User: A serine on a loop, surrounded by lysines and arginines, marks this site on a corrinoid adenosyltransferase from the Patescibacteria group. How does a 71-residue minibinder meet it?

Target sequence: MVIYTRRGDKGKTSLYDPQNKQDSPVAKDSARITAIGSVDELNSHLGLVTALLEDPETKIKVKEIQSNLLRIGSILAGSKLKFSSVKTKKLEREIDRIEGSLPPLANFVLPGGSLVAANLHVARSVSRRTEREVVRLSRFMPISSGVLKYLNRLSDYLFVAAREANFKVGVKDEPWTPVKK

Starting binder: GSEREALLERLRPAVEPLLEALDETDDKGIRKAIKRIILALAEEFGPDMIEVMKEYADPNQIADILREGRQ

Structure prediction before any mutation:
């Protein structure tokens, strides 16, 4: 259990940071490079997904996400581009549509299935790491809440998109069995 | 029912880029032009246009856009 988290009333690190390097230019540059690299890695995984997708409507939506990730990468690199909250609302609308067309999950399931779904689950995992790295970067430079909200919602979208990919080809989700393999 | 759903599906592609562009441009003239276009659509399509806008913006944002489009 975390004893407590300080909201950073003054934005300063606690007494137990012996390195105190969070404000250094080297730490900022390292965090920036790591975040940009992770966004690029995520986008490359989505490139693989689009190459595997056969459904034109889903392919268009994933390519739109790739364009949004390029915009995020530019912002992290110092561009003055803004990032509209409409982009997150579009993800939320797609999540709701997909969930409305799928049977409810009754069990935890193994991430995988069709080749498309397996790659979407890889992208989902990378997206979660990318979000953490951009959050870390936000300690050093202001990052639009719109960017952070988008990355947070993107992992939810990739999860439901993987479920949809399996559903469309008749691949059933495999229940998780804790007894082992 | 299905006639209204078809209209909403046609309005959505027109509305999404307008709201997105409004969020992403700083030019006062372009912003004003976009707000006037949104107002014209709201006057033409009434509650159906408002329903589509609610998918992307809260009611206060919608009211501000429409008010500013009249100015």
């Amino acid at each position: 259990m975390v004893i407590y988290t300080r909201r950073g009333d003054k934005g300063k690190t606690s007494l137990y940071d012996p390195q105190n390097k969070q404000d250094s230019p080297v730490a900022k540059d390292s965090a920036r490079i790591t975040a940009i690299g992770s966004v690029d890695e995520l986008n490359s995984h989505l490139g693989l997904v689009t190459a595997l997708l056969e459904d034109p409507e889903t392919k268009i939506k994933v390519k739109e996400i790739q364009s949004n990730l390029l915009r995020i990468g530019s912002i992290l690199a110092g561009s003055k581009l803004k990032f509209s909250s409409v982009k997150t609302k579009k993800l939320e609308r797609e999540i709701d549509r997909i969930e409305g067309s799928l049977p409810p999950l009754a069990n935890f399931v193994l991430p995988g299935g069709s080749l498309v779904a397996a790659n979407l689950h890889v992208a989902r995992s990378v997206s979660r790491r990318t979000e953490r790295e951009v959050v870390r970067l936000s300690r050093f430079m202001p990052i639009s809440s719109g960017v952070l909200k988008y990355l947070n919602r993107l992992s939810d979208y990739l999860f439901v998109a993987a479920r949809e990919a399996n559903f469309k080809v008749g691949v059933k989700d495999e229940p998780w069995t804790p007894v082992k393999k | 029912g299905s006639e209204r759903e078809a209209l909403l599906e046609r309005l959505r592609p027109a509305v999404e880029p307008l709201l997105e562009a409004l969020d992403e441009t700083d030019d006062k003239g372009i912003r004003k032009a976009i707000k006037r276009i949104i107002l014209a659509l709201a006057e033409e399509f009434g509650p159906d246009m408002i329903e589509v806008m609610k998918e992307y913006a809260d009611p206060n944002q919608i009211a501000d856009i429409l008010r500013e489009g009249r100015q």

Expert: Every structure here is computed, and any gain, loss or lack of change is likewise an estimate, not a measurement. The serine is the target's Ser84. From the binder's first helix, Asp23 hydrogen-bonds to it, while Glu24 bonds to its backbone and forms salt bridges with target Arg71 and Lys87. Binder Glu20 also pairs with Lys87, Asp26 with target Lys82, and Glu55 with target Arg93. Binder Tyr56 rests against target Val86 and Lys89.

User: What happens if a candidate changes the binder's arginine 12 to phenylalanine and glutamate 20 to glutamine?

Expert: Predicted affinity is lower, so the starting design remains the incumbent, the best so far. Phe12 still lies against target Arg93 and removes a like-charge pairing. Gln20 stays against target Val86 and Lys87 but loses the salt bridge to Lys87. That loss may outweigh any relief at position 12.

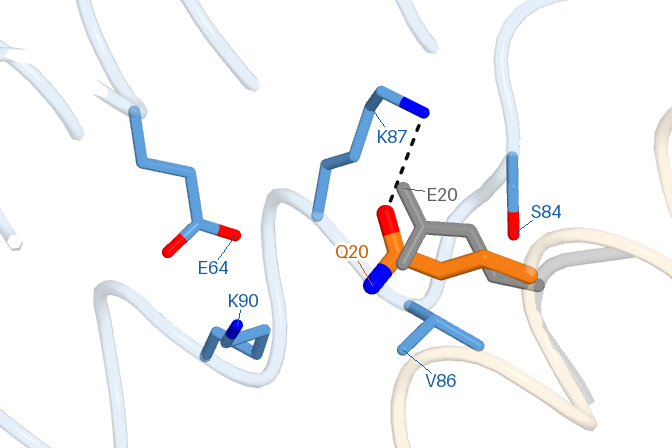
Glutamate 20 to glutamine, with the old side chain gray, the new one orange, and target Glu64, Ser84, Val86, Lys87 and Lys90 blue. Dashes in these pictures mark polar contacts in a single prediction; the text goes by what most predictions agree on, which may be fewer bonds.

User: What about lysine 28 to proline with glutamate 55 to aspartate?

Expert: This candidate is a better predicted binder and becomes the incumbent. Position 28, in the second helix, has no lasting target contact either way. The shorter Asp55 gives up the salt bridge to target Arg93 and only grazes Lys89. These contacts do not explain the gain.

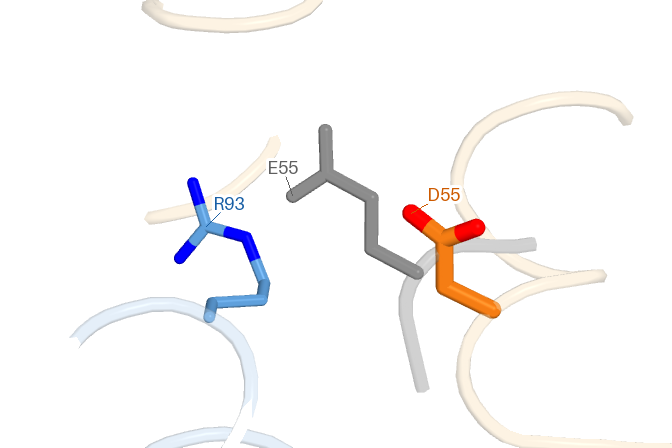
Glutamate 55 to aspartate, shown with target Arg93.

User: And glutamate 16 to lysine with glutamate 24 to arginine?

Expert: The pair is expected to hurt badly, and no reliable binding pose emerges. In the incumbent, Glu16 pairs with target Arg93, and Glu24 with target Arg71 and Lys87. Both mutations put positive charge opposite positive charge, which probably turns attraction into repulsion.

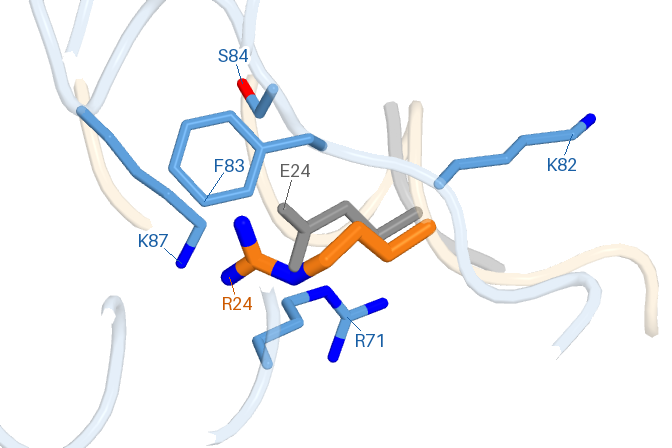
Glutamate 24 to arginine, laid onto the earlier pose beside target Arg71, Lys82, Ser84 and Lys87.

User: How do glutamate 20 to aspartate and glutamate 24 to glutamine fare?

Expert: Predicted affinity is far lower, and the binder's placement becomes uncertain. The incumbent's Glu20 bridges to target Lys87 and Lys90, which a shorter acid may struggle to reach. Gln24 keeps glutamate's length but lacks the charge for salt bridges to target Arg71 and Lys87. Either mutation could be responsible.

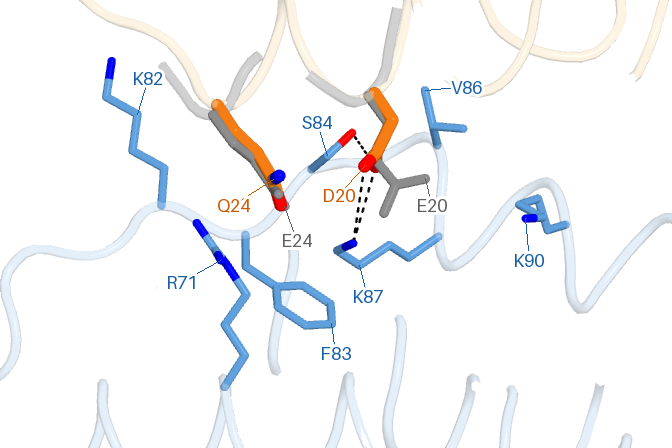
Glutamate 24 to glutamine and glutamate 20 to aspartate, with target Arg71, Ser84, Lys87 and Lys90.

User: Suppose the mutations are glutamate 16 to aspartate and aspartate 23 to asparagine.

Expert: They are predicted to be very harmful, leaving no trustworthy complex. Shortening Glu16 may pull it away from target Val86, Lys90 and Arg93. Asparagine replaces one of Asp23's acceptor oxygens with a donor group and removes the charge, which could weaken the hydrogen bond to target Ser84.

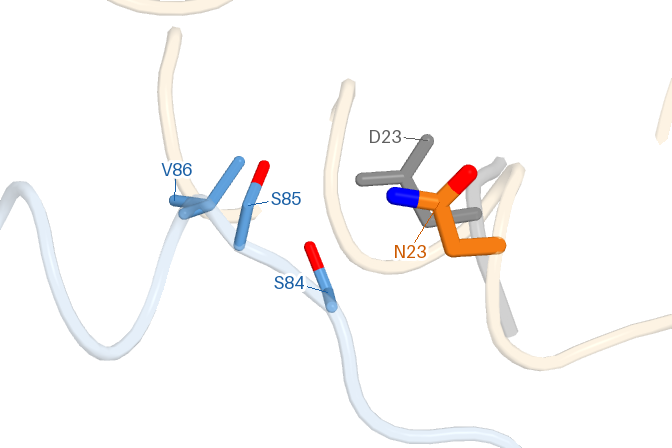
Aspartate 23 to asparagine, placed on the earlier pose with target Ser84, Ser85 and Val86.

User: What does alanine 57 to isoleucine do alone?

Expert: The modelled interface improves, and Ile57 is carried forward. This loop position makes no steady contact with the target before or after. Elsewhere, binder Glu16 gains a salt bridge to target Lys90, and binder Glu20 shifts its packing from target Lys87 to Ser84. The effect seems indirect, perhaps because the larger side chain adjusts how the binder's helices sit together.

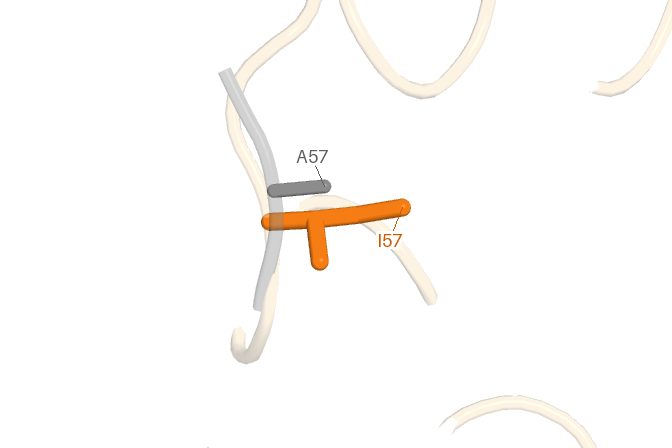
Alanine 57 to isoleucine, with no target residue near enough to draw.

User: And arginine 31 to lysine?

Expert: It is predicted to be harmless but no real help, so the incumbent stays. Neither side chain engages the target, although binder Glu24 stops packing against target Arg71. A swap that keeps the charge at this position appears to be tolerated.

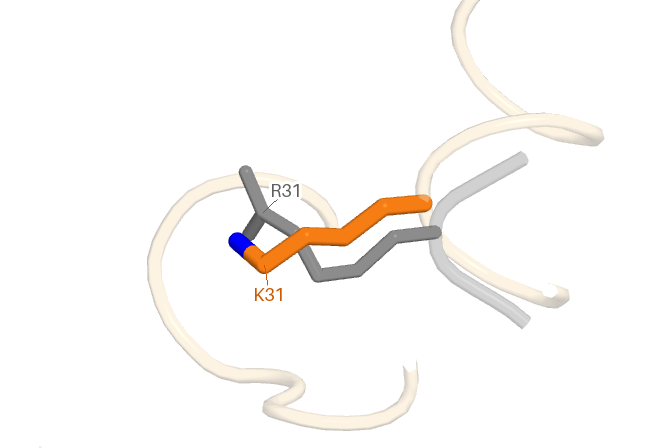
Arginine 31 to lysine, with no target residue in drawing range.

User: What comes of glutamate 9 to tryptophan plus aspartate 23 to leucine?

Expert: That is a much poorer predicted binder, with no dependable pose. The incumbent's Glu9 forms a salt bridge with target Arg93, and its Asp23 hydrogen-bonds to target Ser84. Tryptophan cannot supply the charge, nor leucine's side chain the hydrogen bond, so hydrophobic bulk seems a poor substitute in at least one of these places.

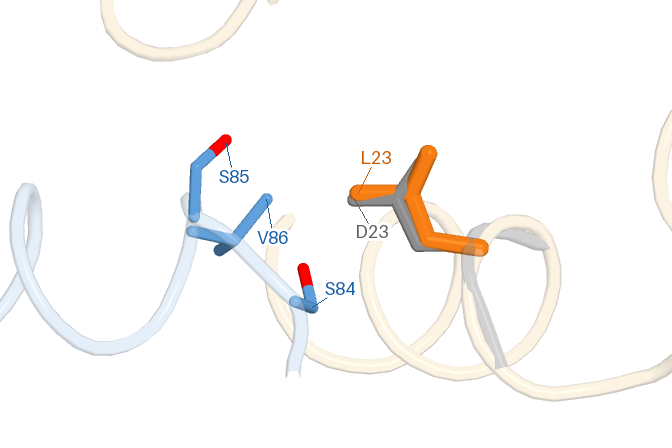
Aspartate 23 to leucine, overlaid on the earlier pose near target Ser84, Ser85 and Val86.

User: How about glutamate 16 to arginine and aspartate 55 to alanine?

Expert: The modelled interface deteriorates sharply, and no clear arrangement remains. In the current incumbent, Glu16 pairs with target Lys90, and Asp55 does reach target Arg93. The mutations remove both acids, and Arg16 may also repel Lys90.

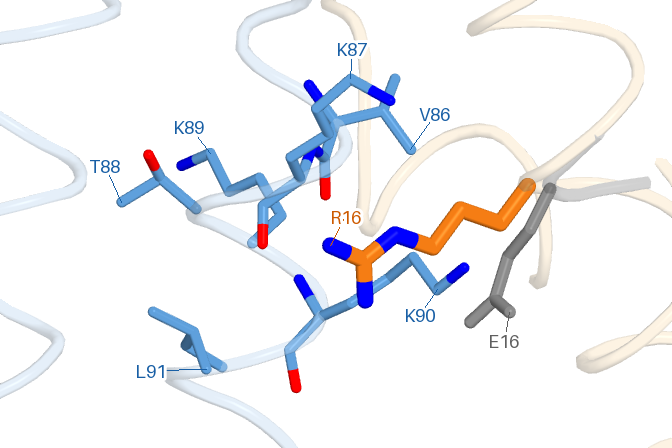
Glutamate 16 to arginine, set on the earlier pose with target Val86, Lys87, Lys89 and Lys90.

User: What if glutamate 16 to aspartate comes with aspartate 26 to tryptophan?

Expert: This is expected to hurt. Asp16 keeps the packing and salt bridge with target Lys90. Trp26 trades the salt bridge to target Lys82 for packing against it and a hydrogen bond to the backbone of target Lys80. Binder Arg31 now lies near the like-charged Lys82, and binder Tyr56 moves from target Lys89 to Lys90. The poorer charge balance around Lys82 is a plausible cause. Since Asp16 can hold its contacts here, Asn23 may have mattered more in their earlier pairing, though the backgrounds differ.

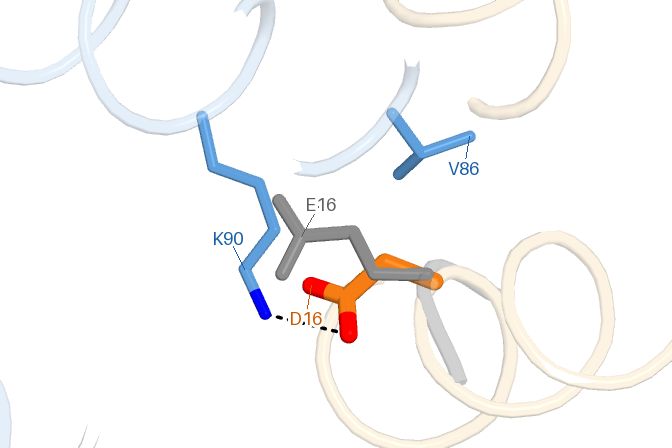
Glutamate 16 to aspartate, beside target Val86 and Lys90.

User: What follows from proline 17 to arginine and glutamate 51 to serine?

Expert: Predicted affinity is higher, and both mutations join the incumbent. Neither position holds a target contact, old or new. Binder Tyr56 gains a hydrogen bond to target Arg93 and leaves Lys89, while binder Glu9 loses its bridge to Arg93. Replacing a proline might make the first helix more regular, but the two mutations' contributions cannot be separated.

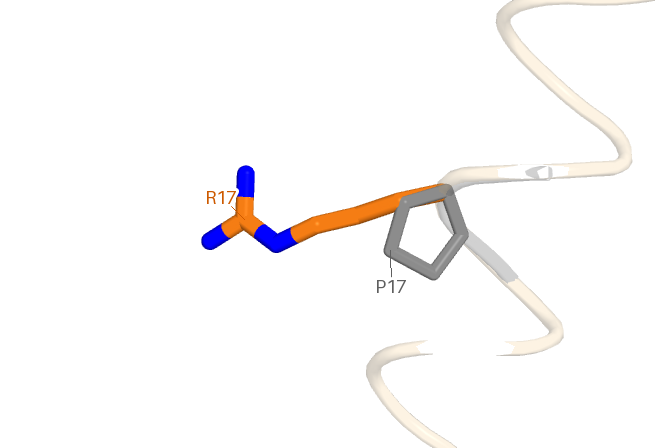
Proline 17 to arginine, with no target residue close enough to show.

User: And leucine 19 to isoleucine with glutamate 24 to lysine?

Expert: Together they are predicted to be severely harmful, and the binder finds no convincing position. Leu19 only brushes target Ser84 and Val86, whereas Glu24 pairs with target Arg71 and Lys87. The charge reversal is the likelier cause, although a branched isoleucine could also disturb the helix.

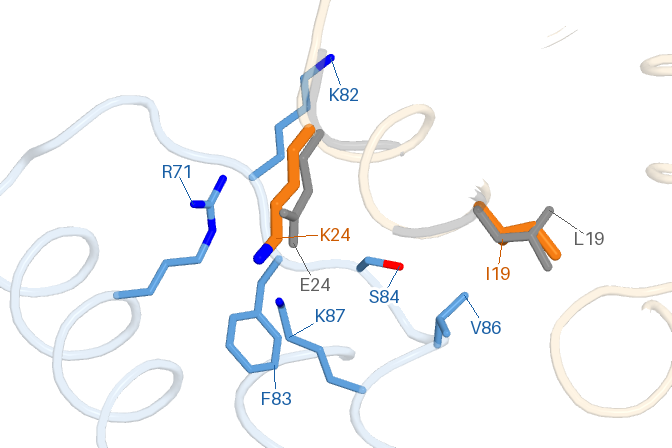
Glutamate 24 to lysine and leucine 19 to isoleucine, laid onto the earlier pose with target Arg71, Ser84, Val86 and Lys87.

User: How does a candidate with glutamate 24 to proline and aspartate 55 to alanine compare?

Expert: It is a far poorer predicted binder, without a credible pose. The acids that pair with target Arg71, Lys87 and Arg93 at these positions are gone. Proline also lacks a backbone amide hydrogen and may distort the helix where it meets target Ser84.

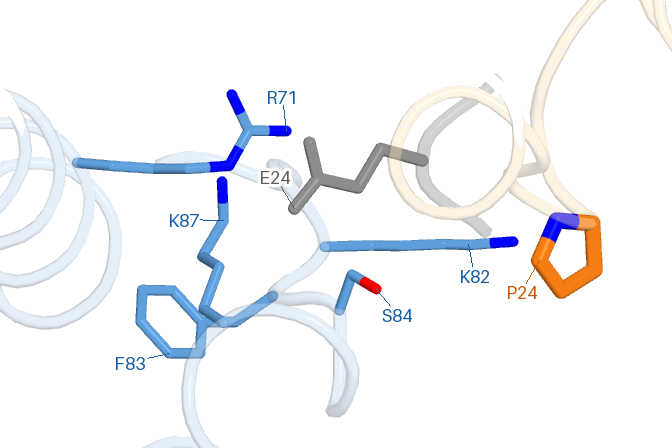
Glutamate 24 to proline, superimposed on the earlier pose beside target Arg71, Lys82, Ser84 and Lys87.

User: What about glutamate 24 to aspartate and aspartate 26 to asparagine?

Expert: Predicted affinity is much lower, and the complex is unresolved. Asp24 keeps the charge but may be too short to span target Arg71, Lys87 and the Ser84 backbone. Neutral Asn26 cannot keep the salt bridge to target Lys82, so length alone cannot be blamed.

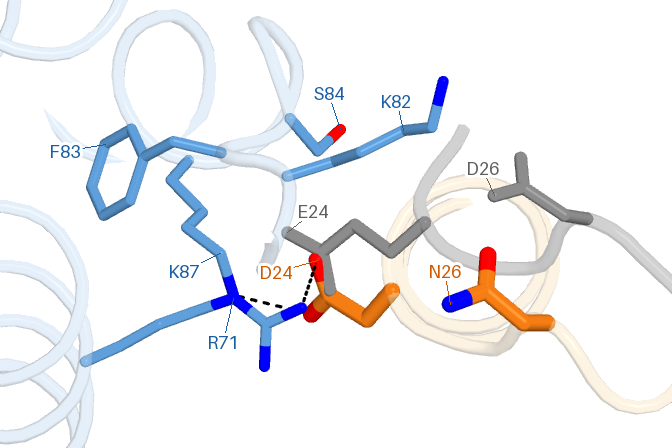
Glutamate 24 to aspartate and aspartate 26 to asparagine, with target Arg71, Lys82, Ser84 and Lys87.

User: And leucine 19 to glycine with aspartate 26 to glutamate?

Expert: These are expected to hurt greatly, with no settled pose to inspect. Leu19 has only glancing contact with the target, and Glu26 keeps the charge that pairs with target Lys82, so the contacts explain little. Glycine may loosen the helix, or the longer acid may fit the binder's loop poorly.

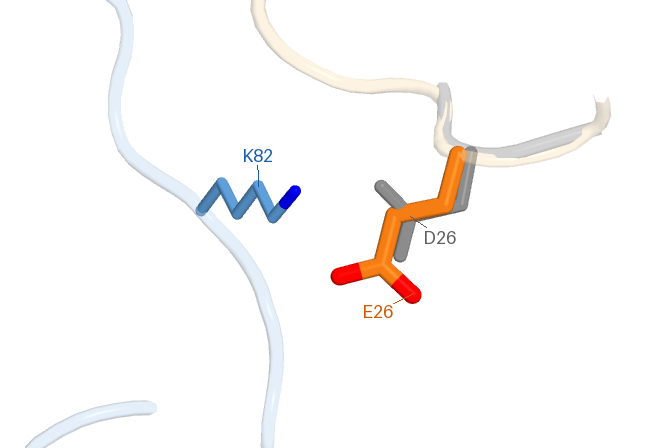
Aspartate 26 to glutamate, placed on the earlier pose next to target Lys82.

User: What does aspartate 48 to alanine do?

Expert: Predicted affinity is essentially unchanged, and the incumbent keeps Asp48. This third-helix position has no persistent target contact in either form. Binder Tyr56 regains its packing against target Lys89 and loses its hydrogen bond to Arg93, possibly an even trade.

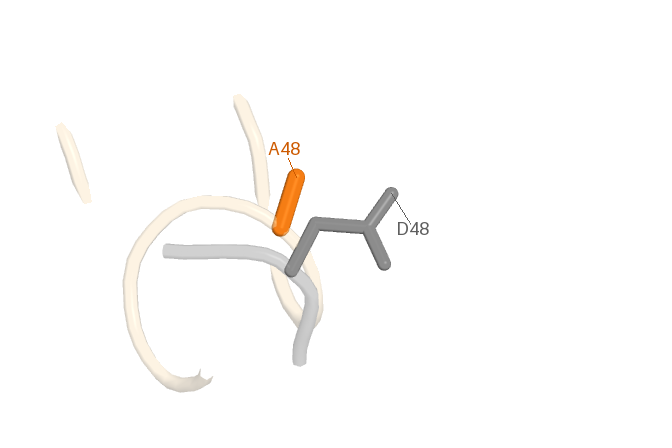
Aspartate 48 to alanine, with no target residue near enough to appear.

User: What happens with glutamate 16 to lysine and glutamate 24 to aspartate?

Expert: The modelled interface deteriorates drastically, and the binder cannot be placed with confidence. Lys16 would face target Lys90 with a like charge where Glu16 forms a salt bridge, and Asp24 may fall short of Glu24's partners. Each mutation also appears in an earlier large predicted loss, but never alone.

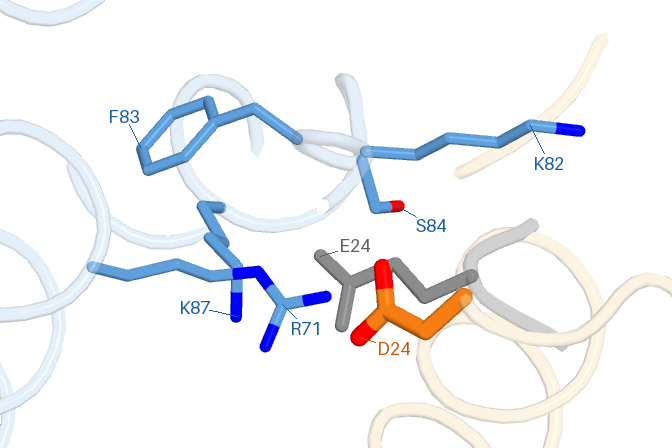
Glutamate 24 to aspartate, overlaid on the earlier pose with target Arg71, Lys82, Ser84 and Lys87.

User: Which design comes out best overall?

Expert: It is the incumbent carrying proline 17 to arginine, lysine 28 to proline, glutamate 51 to serine, glutamate 55 to aspartate and alanine 57 to isoleucine. It is a far better predicted binder than the start, with a confidently modelled interface.

Final binder: GSEREALLERLRPAVERLLEALDETDDPGIRKAIKRIILALAEEFGPDMISVMKDYIDPNQIADILREGRQ

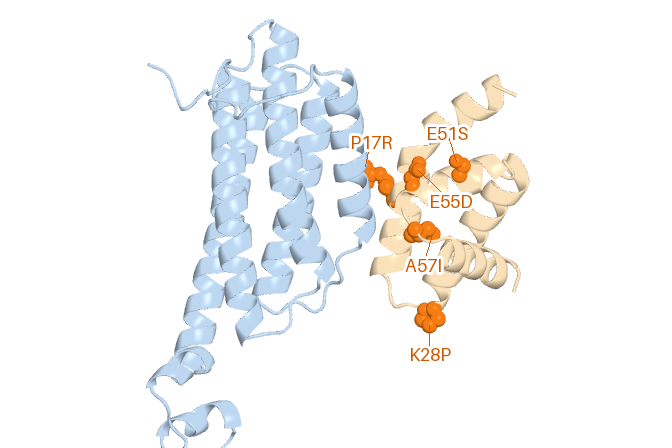
The whole final complex, with the target pale blue, the binder pale orange, and side chains that differ from the start as orange spheres.

User: So what does this target want from a binder?

Expert: The predictions favor an acidic face matched to the target's basic patch. At its centre, binder Glu24 pairs with target Arg71 and Lys87 and bonds to the Ser84 backbone, while binder Asp23 also hydrogen-bonds to Ser84. Around them, binder Glu16 meets target Lys90, Glu20 meets Lys87 and Lys90, Asp26 meets Lys82, and Asp55 meets Arg93. Binder Tyr56 adds an aromatic side chain that rests on target Val86 and hydrogen-bonds to Arg93.

They disfavor reversing or removing the charges at binder positions 16, 20, 23, 24 and 26. Every candidate that replaces Glu24, even with aspartate, fares far worse, as does every one that replaces Asp23 or Leu19. All of these carry a second mutation, so individual blame is an inference. The predicted gains come from candidates that keep these residues and mostly alter positions with no direct hold on the target.